# Reading a Protein Interface: A Four-Helix Minibinder on MlaB

The binder covered a mostly nonpolar face of its target, built from helices and one adjoining loop. Phenylalanines and leucines gave this face its greasy character, a patch of alanines left shallow ground between them, and arginines and an acidic loop residue supplied charge at one edge. The target was MlaB from Hydrocarboniphaga, a STAS-domain component of the Mla system, which maintains lipid asymmetry in the outer membrane. The binder was a 92-residue minibinder.

The structures and the rankings alike were computed; no binding was measured.

Target sequence: MATAIDGALTFSTLGPYLRDLPSAAGETLDLARCSRIDSAGAAYLLERTRRARARGLTLRIINANSQVLNLLRFFQLDDVVTATAGAH

Starting binder sequence: SKEELEKILKKAKKKENIIKDLFEKGRDKGLAALKFMIKEVKSSLNDPDSSIDWLIGNMIAIQEVMEEFDVSVEEIKNAPDDGEEEFKKLLN

Here is the predicted structure of the unmutated complex.
């Protein structure tokens, strides 16, 4: 787990992702199948970024849709969370 | 758990209400508080005492206030930098 998001990344759906945070390891998080995100989901992305930095890594969030990218900009996190849109 | 989620929402609501009260006293006061909280969220990247529960609560509160008062990112960037003292006073 922890290398991709499948479905919603929201306050009501974060439970499994939060439980796996201690074992989440990896330099890439794939959002191609992420259908929805809210502010709690954005907090999860920031927390994953913080944990990667503590390990000397930069988490790369890939295949982010416009909703994800706009939400990061909304919180002014776009300069500290590394997220890119999908190739197509 | 359900209990953890309810605790997060309660703390978020408290912070939300503090910022809303500041907006009622003056838009610049509310904007300054929002600017401070966003700065704290960004600073959490280097804070070993930060937690995911704290992040979730703060970001929910920020979003609710920004939506209620129709706040733009540009307004926050231009806001006064003096929001920390009054926000912390009301929080405690």

In the starting model, binder helix 3 ran across the centre of the site. Its Ile56 and Ile60 met target Phe11, Met59 met target Ala42, Ala43 and Phe75, and Gln63 hydrogen-bonded to target Ser39. Helix 1 added Leu5 and Leu9 against target Phe11. Helix 2 and the loop after it faced target Arg50 and the loop from Gln76 to Val80, while helix 4 reached target Phe74 and Gln76. Each mutant below was compared with the parent sequence, meaning the best design up to that point.

## Asp82 to Asn

Asp82 to Asn, applied to this binder, was predicted to yield a binder of the target equivalent to the parent sequence. Residue 82 sat in a loop near the binder's C-terminus and had no steady target contact as either Asp or Asn. The mutation removed a negative charge, but probably too far from the target to matter. The parent sequence stayed unchanged.

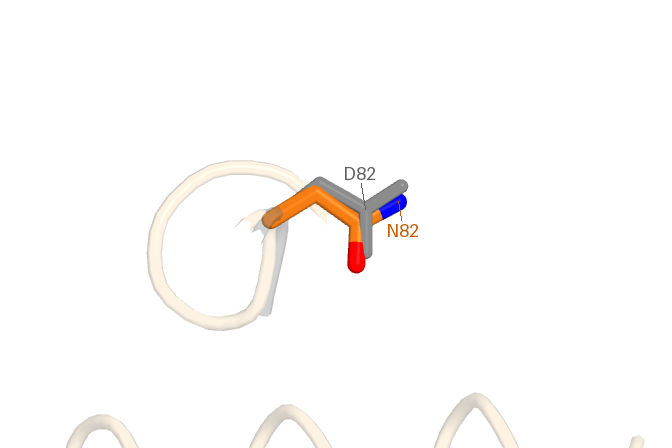
Binder Asp82 to Asn, old side chain gray and new one orange; target residues would be blue, but none lies close enough to be drawn. In every panel, a dashed line is a polar contact in that particular model; the discussion ignores those that don't recur across predictions.

## Lys42 to Ala

With Lys42 to Ala, the binder was predicted to hold the target less firmly. On helix 2, the Lys42 side chain had hydrogen-bonded to the backbone of target Gln76 and formed a salt bridge with target Asp79. Ala42 kept only marginal contact with target Leu77 and Val80. Binder Ile76 gained contact with target Gln76, but Leu5 and Leu9 lost target Phe11, and Ser50 lost its packing against target Arg50. The likeliest reason for the decline was the loss of a positive charge opposite an acid. Lys42 was retained.

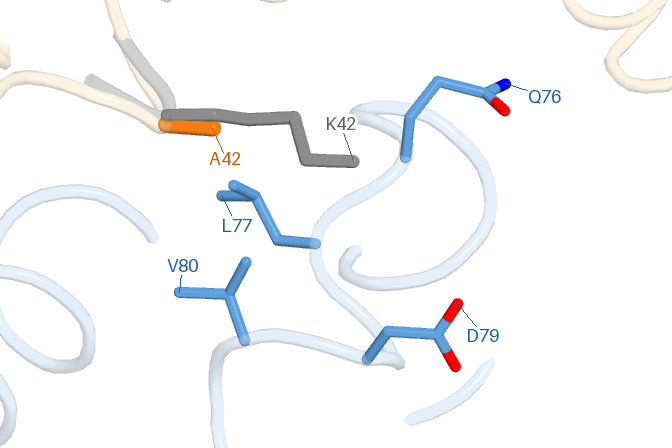
Binder Lys42 to Ala, with target Gln76, Leu77, Asp79 and Val80.

## Leu55 to Met

When introduced into this binder, Leu55 to Met was predicted to impair binding to the target. Leu55, on helix 3, lay against target Leu46 and Glu47. Met55 kept both neighbors and added target Arg50, while binder Lys42 and Leu45 gained contact with target Gln76 and Arg53. More contacts therefore accompanied a poorer ranking, and they do not explain it. Leu55 was retained.

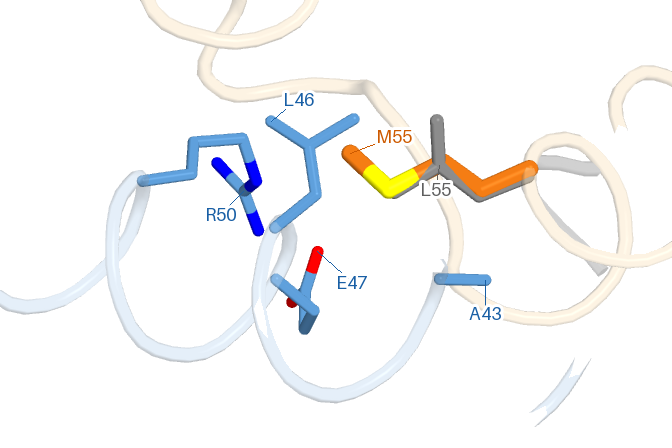
Binder Leu55 to Met, with target Ala43, Leu46, Glu47 and Arg50.

## Met59 to Val

In terms of predicted binding, Met59 to Val was a large step backward from the parent sequence. Met59 sat mid-helix 3 against target Ala42, Ala43 and Phe75. Val59 still touched Ala43 and Phe75, but exchanged Ala42 for target Ser39. Around it, Ile38 lost target Gln76 and Leu45 gave up target Thr49 and Val80 for Leu77; Val41 and Asn46 gained contacts with target Phe75 and Arg53. The shorter Val probably filled this nonpolar site less well. Met59 was retained.

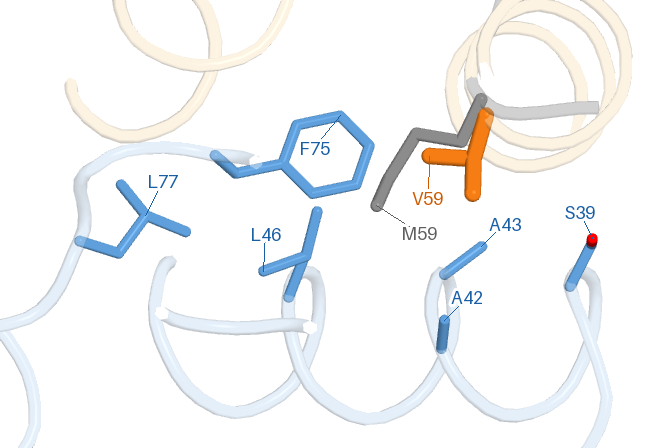
Binder Met59 to Val, with target Ser39, Ala42, Ala43, Leu46, Phe75 and Leu77.

## Met59 to Leu with Ala79 to Gly

Our model estimated that Met59 to Leu together with Ala79 to Gly boosted binding. Leu59 kept all three of Met59's neighbors: target Ala42, Ala43 and Phe75. Residue 79, in the loop after helix 4, had no steady target contact before or after. Lys42 and Leu45 also gained contact with target Gln76 and Arg53. Leu59 plausibly suited the nonpolar patch, but the two mutations were not separated, so neither can claim the gain. Both were carried forward into a new parent sequence.

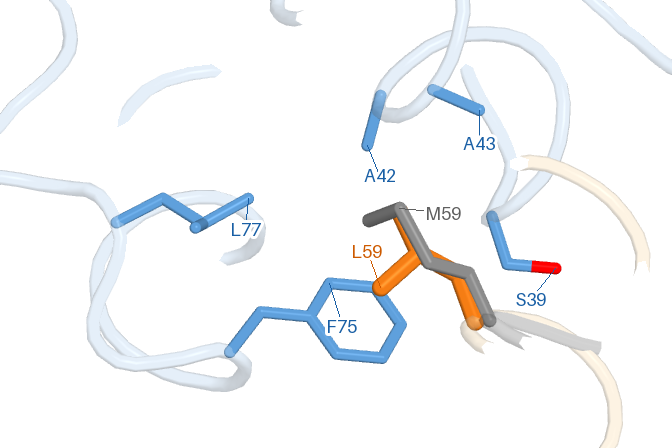
Binder Met59 to Leu, with target Ser39, Ala42, Ala43, Phe75 and Leu77.

## Ile38 to Leu

After Ile38 to Leu, the binder was predicted to bind more loosely. Ile38, on helix 2, rested on target Gln76. Leu38 kept that contact and added target Phe75. Both side chains are nonpolar and equal in size, differing only in where they branch, and the contacts do not account for the decline. Ile38 was retained.

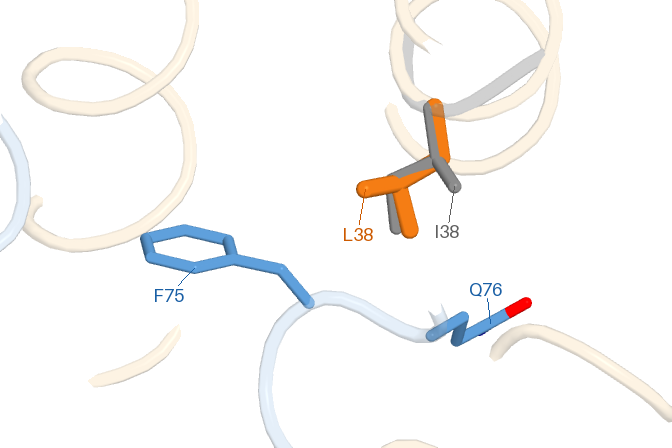
Binder Ile38 to Leu, with target Phe75 and Gln76.

## Ser50 to Asp with Ile56 to Phe

Ser50 to Asp and Ile56 to Phe, applied together, were predicted to yield a much looser binder of the target. In the loop before helix 3, Ser50 had lain against target Arg50; Asp50 instead made a hydrogen bond to that arginine through its backbone, with no salt bridge modelled. On helix 3, Phe56 kept target Phe11 and Ala40 but traded Ala43 for Ser39. Binder Leu9 and Ile60 both lost target Phe11. The larger Phe may have crowded its neighbors, though the pair leaves the blame unassigned. Neither mutation was kept.

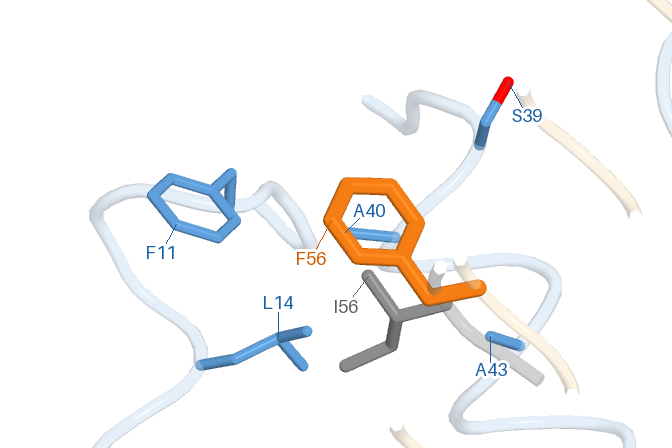
Binder Ile56 to Phe, with target Phe11, Leu14, Ser39, Ala40 and Ala43.

## Ile8 to Leu with Val73 to Ile

With Ile8 to Leu and Val73 to Ile, the binder was predicted to hold the target less firmly. Ile8, on helix 1, had only grazed target Phe11, and Leu8 made no steady contact. On helix 4, Val73 had met target Phe74 and Gln76; the larger Ile73 kept both and added Arg73. The small loss at one site and the gain at the other do not clearly explain the result, and the two effects cannot be separated. Ile8 and Val73 were retained.

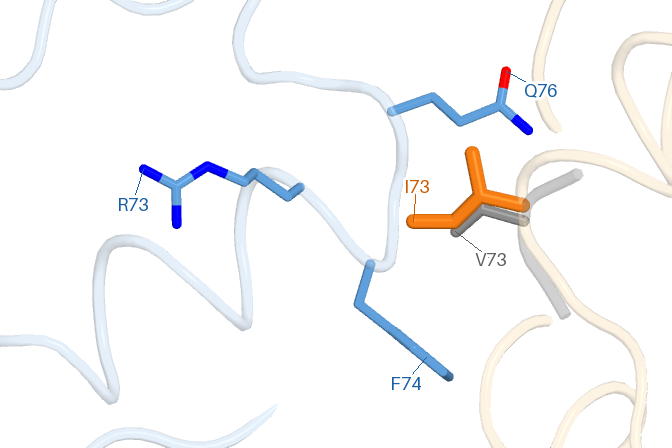
Binder Val73 to Ile, with target Arg73, Phe74 and Gln76.

## Pro80 to Glu

When introduced into this binder, Pro80 to Glu was predicted to impair binding to the target. Residue 80 lay in the loop after helix 4 and had no steady target contact in either form. The one change at the interface was a gain: the backbone of binder Val73 hydrogen-bonded to target Gln76. The contacts thus leave the decline unexplained. Pro80 was retained.

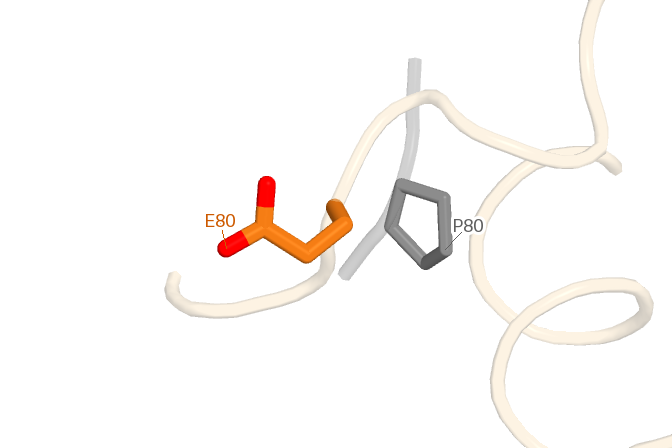
Binder Pro80 to Glu, with no target residue close enough to be drawn.

## Ser50 to Val

In terms of predicted binding, Ser50 to Val was an improvement over the parent sequence. Ser50 had lain against target Arg50. Val50 kept that contact and added a hydrogen bond from its own backbone to the same arginine, as did the backbone of Ser44. In exchange, Lys42 lost its packing against target Gln76, and Leu45 lost target Leu46 and Thr49. Nonpolar Val probably rested well against the hydrocarbon part of the arginine side chain. Val50 joined Leu59 and Gly79 in the new parent sequence.

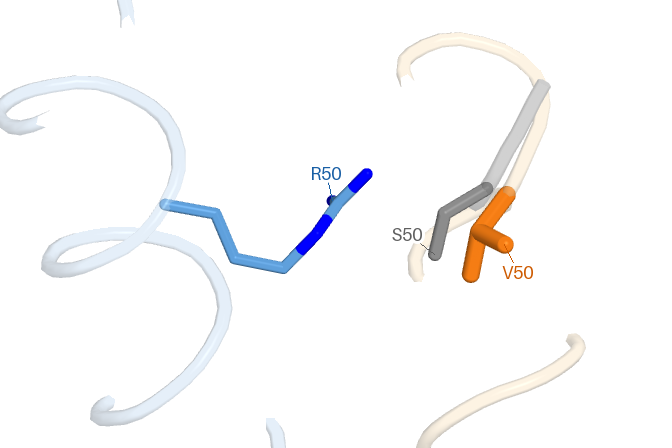
Binder Ser50 to Val, with target Arg50.

## Asp53 to Tyr with Asp82 to Asn

Our model estimated that Asp53 to Tyr with Asp82 to Asn did not change binding appreciably. Asp53, near the start of helix 3, had no steady target contact, whereas Tyr53 lay against target Leu18. Position 82 remained clear of the target. Ile52 gained target Leu21, but Leu5, Leu9 and Ile60 all lost target Phe11. The new aromatic contact may have been offset by those losses. Asp53 and Asp82 were retained.

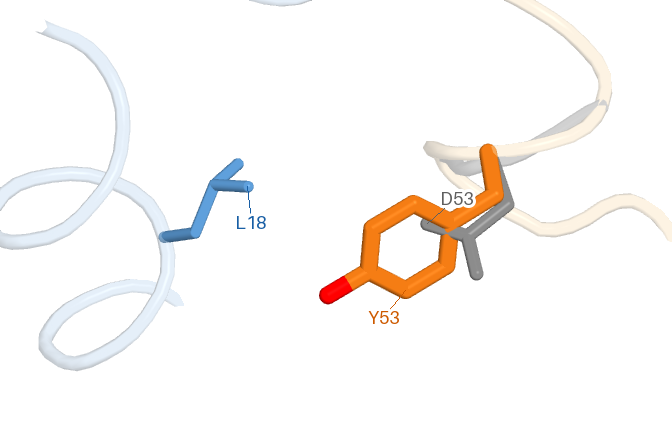
Binder Asp53 to Tyr, with target Leu18.

## Leu45 to Val

After Leu45 to Val, the binder was predicted to bind about as before. Leu45, on helix 2, had touched target Arg50, Arg53 and Val80. The smaller Val45 held only Arg50, while Lys42 picked up contact with Val80. That replacement may have balanced the lost reach. Leu45 was retained.

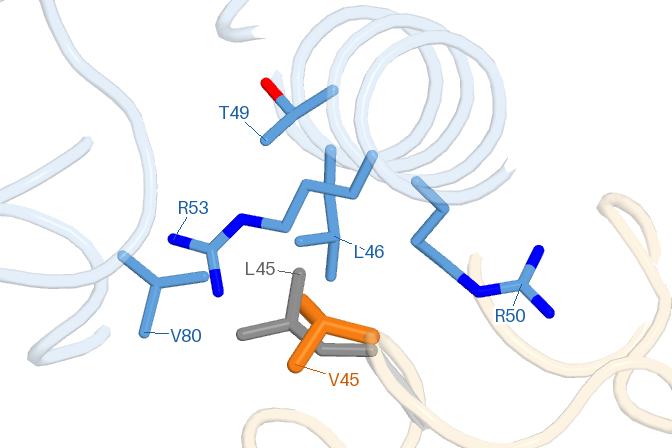
Binder Leu45 to Val, with target Leu46, Thr49, Arg50, Arg53 and Val80.

## Ile52 to Val

Ile52 to Val, applied to this binder, was predicted to yield a binder of the target roughly equivalent to the parent sequence. Ile52, at the start of helix 3, met target Leu18, Ala43 and Glu47. Val52 kept Leu18 and Glu47 and exchanged Ala43 for Leu21. Nearby, Ile56 gained target Leu14 and Leu59 gained Ser39. Val is slightly smaller but equally nonpolar, which probably explains why little changed. Ile52 was retained.

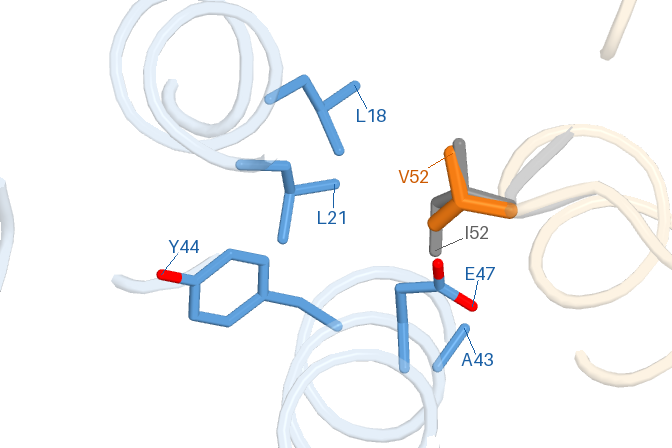
Binder Ile52 to Val, with target Leu18, Leu21, Ala43, Tyr44 and Glu47.

## Ile60 to Met with Glu75 to Asn

With Ile60 to Met and Glu75 to Asn, the binder was predicted to hold the target less firmly. On helix 3, Ile60 and Met60 both lay against target Phe11. Residue 75, on helix 4, had no steady target contact in either form, and Gln63 gained packing against target Ser39. Nothing in these contacts explains the decline, nor which mutation caused it. Ile60 and Glu75 were retained.

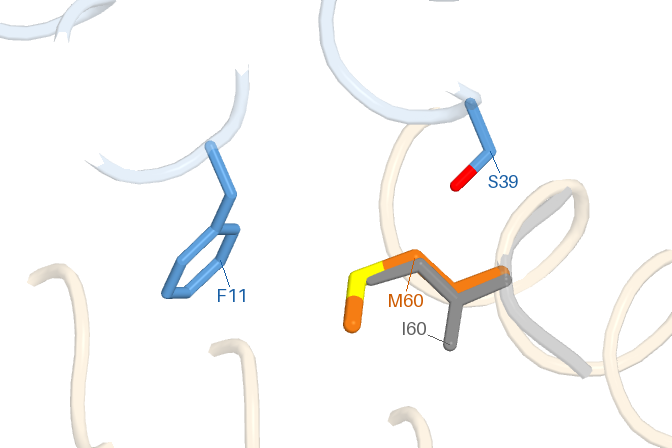
Binder Ile60 to Met, with target Phe11 and Ser39.

## Leu45 to Trp with Ile60 to Ser

When introduced together into this binder, Leu45 to Trp and Ile60 to Ser were predicted to impair binding to the target severely. Trp45 kept Leu45's three neighbors, added target Leu46 and Thr49, and made a backbone hydrogen bond to Arg50. Ser60 gave up target Phe11 for a hydrogen bond to Ser39, and Leu5 and Leu9 also lost Phe11. A small polar side chain was probably a poor substitute for Ile beside an aromatic ring, but the share owed to each mutation is unknown. Neither was kept.

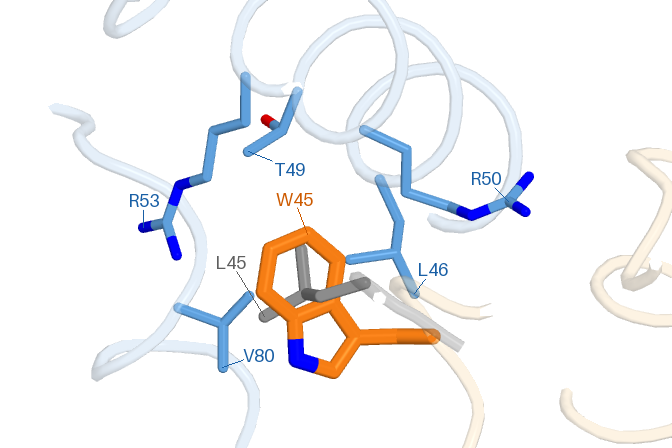
Binder Leu45 to Trp, with target Leu46, Thr49, Arg50, Arg53 and Val80.

## Asn46 to Gln with Leu59 to Ile

In terms of predicted binding, Asn46 to Gln with Leu59 to Ile was a large step backward from the parent sequence. Asn46, at the end of helix 2, had only marginal contact with target Arg53, and Gln46 had none that was steady. Ile59 kept target Ala43 and Phe75 but exchanged Ala42 for Ser39, the same exchange seen with Val59. Gln63 also lost target Phe74. Ile, like Val, branches next to the backbone, a shape that may suit this site poorly, although Asn46 to Gln could have contributed. Neither mutation was kept.

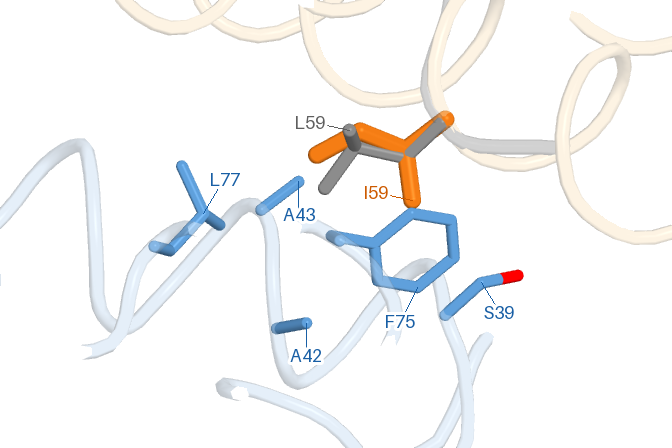
Binder Leu59 to Ile, with target Ser39, Ala42, Ala43, Phe75 and Leu77.

## The final design

The best design was the parent sequence carrying Met59 to Leu, Ala79 to Gly and Ser50 to Val. It was predicted to bind far better than the starting design.

Final binder sequence: SKEELEKILKKAKKKENIIKDLFEKGRDKGLAALKFMIKEVKSSLNDPDVSIDWLIGNLIAIQEVMEEFDVSVEEIKNGPDDGEEEFKKLLN

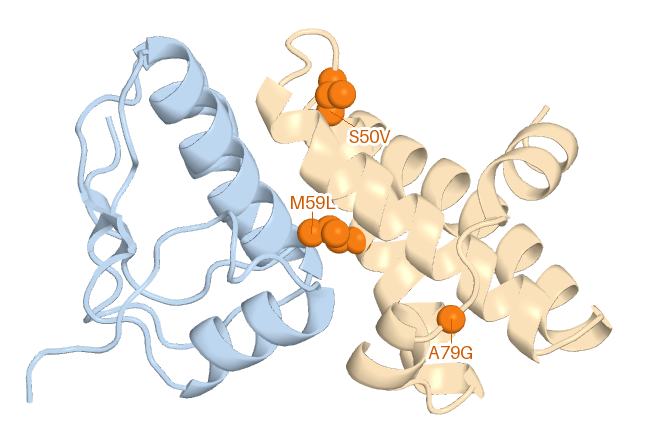
The whole final complex, target pale blue and binder pale orange, with the side chains that differ from the start as orange spheres.

## What this target wants from a binder

The predictions favored a nonpolar helix across the centre of the site. At binder position 59, facing target Ala42, Ala43 and Phe75, they favored Leu, with Met workable. Val was much worse there, and Ile was too, though only alongside another mutation. Ile at 56 and 60 served the surface around target Phe11; Phe56, Met60 and Ser60 all appeared in weaker mutants, but always in pairs, so caution about them is provisional.

At the charged edge, the predictions favored Lys42, which could pair with target Asp79 and reach the backbone of Gln76. Val50 suited target Arg50 better than Ser did; Asp50 fared badly only in company with Phe56. Position 45 tolerated Leu or Val, and position 52 Ile or Val, while Trp45 remains doubtful because it came with Ser60.

Some preferences were clear without being explained: Leu over Met at 55, Ile over Leu at 38, and Pro over Glu at 80, away from the interface. Asn82 made no appreciable difference. Added contacts alone were an unreliable guide, since several mutants gained them and still ranked lower. The predictions favored keeping the nonpolar core and the Lys42 pairing intact, and testing paired mutations singly before drawing firm rules from them.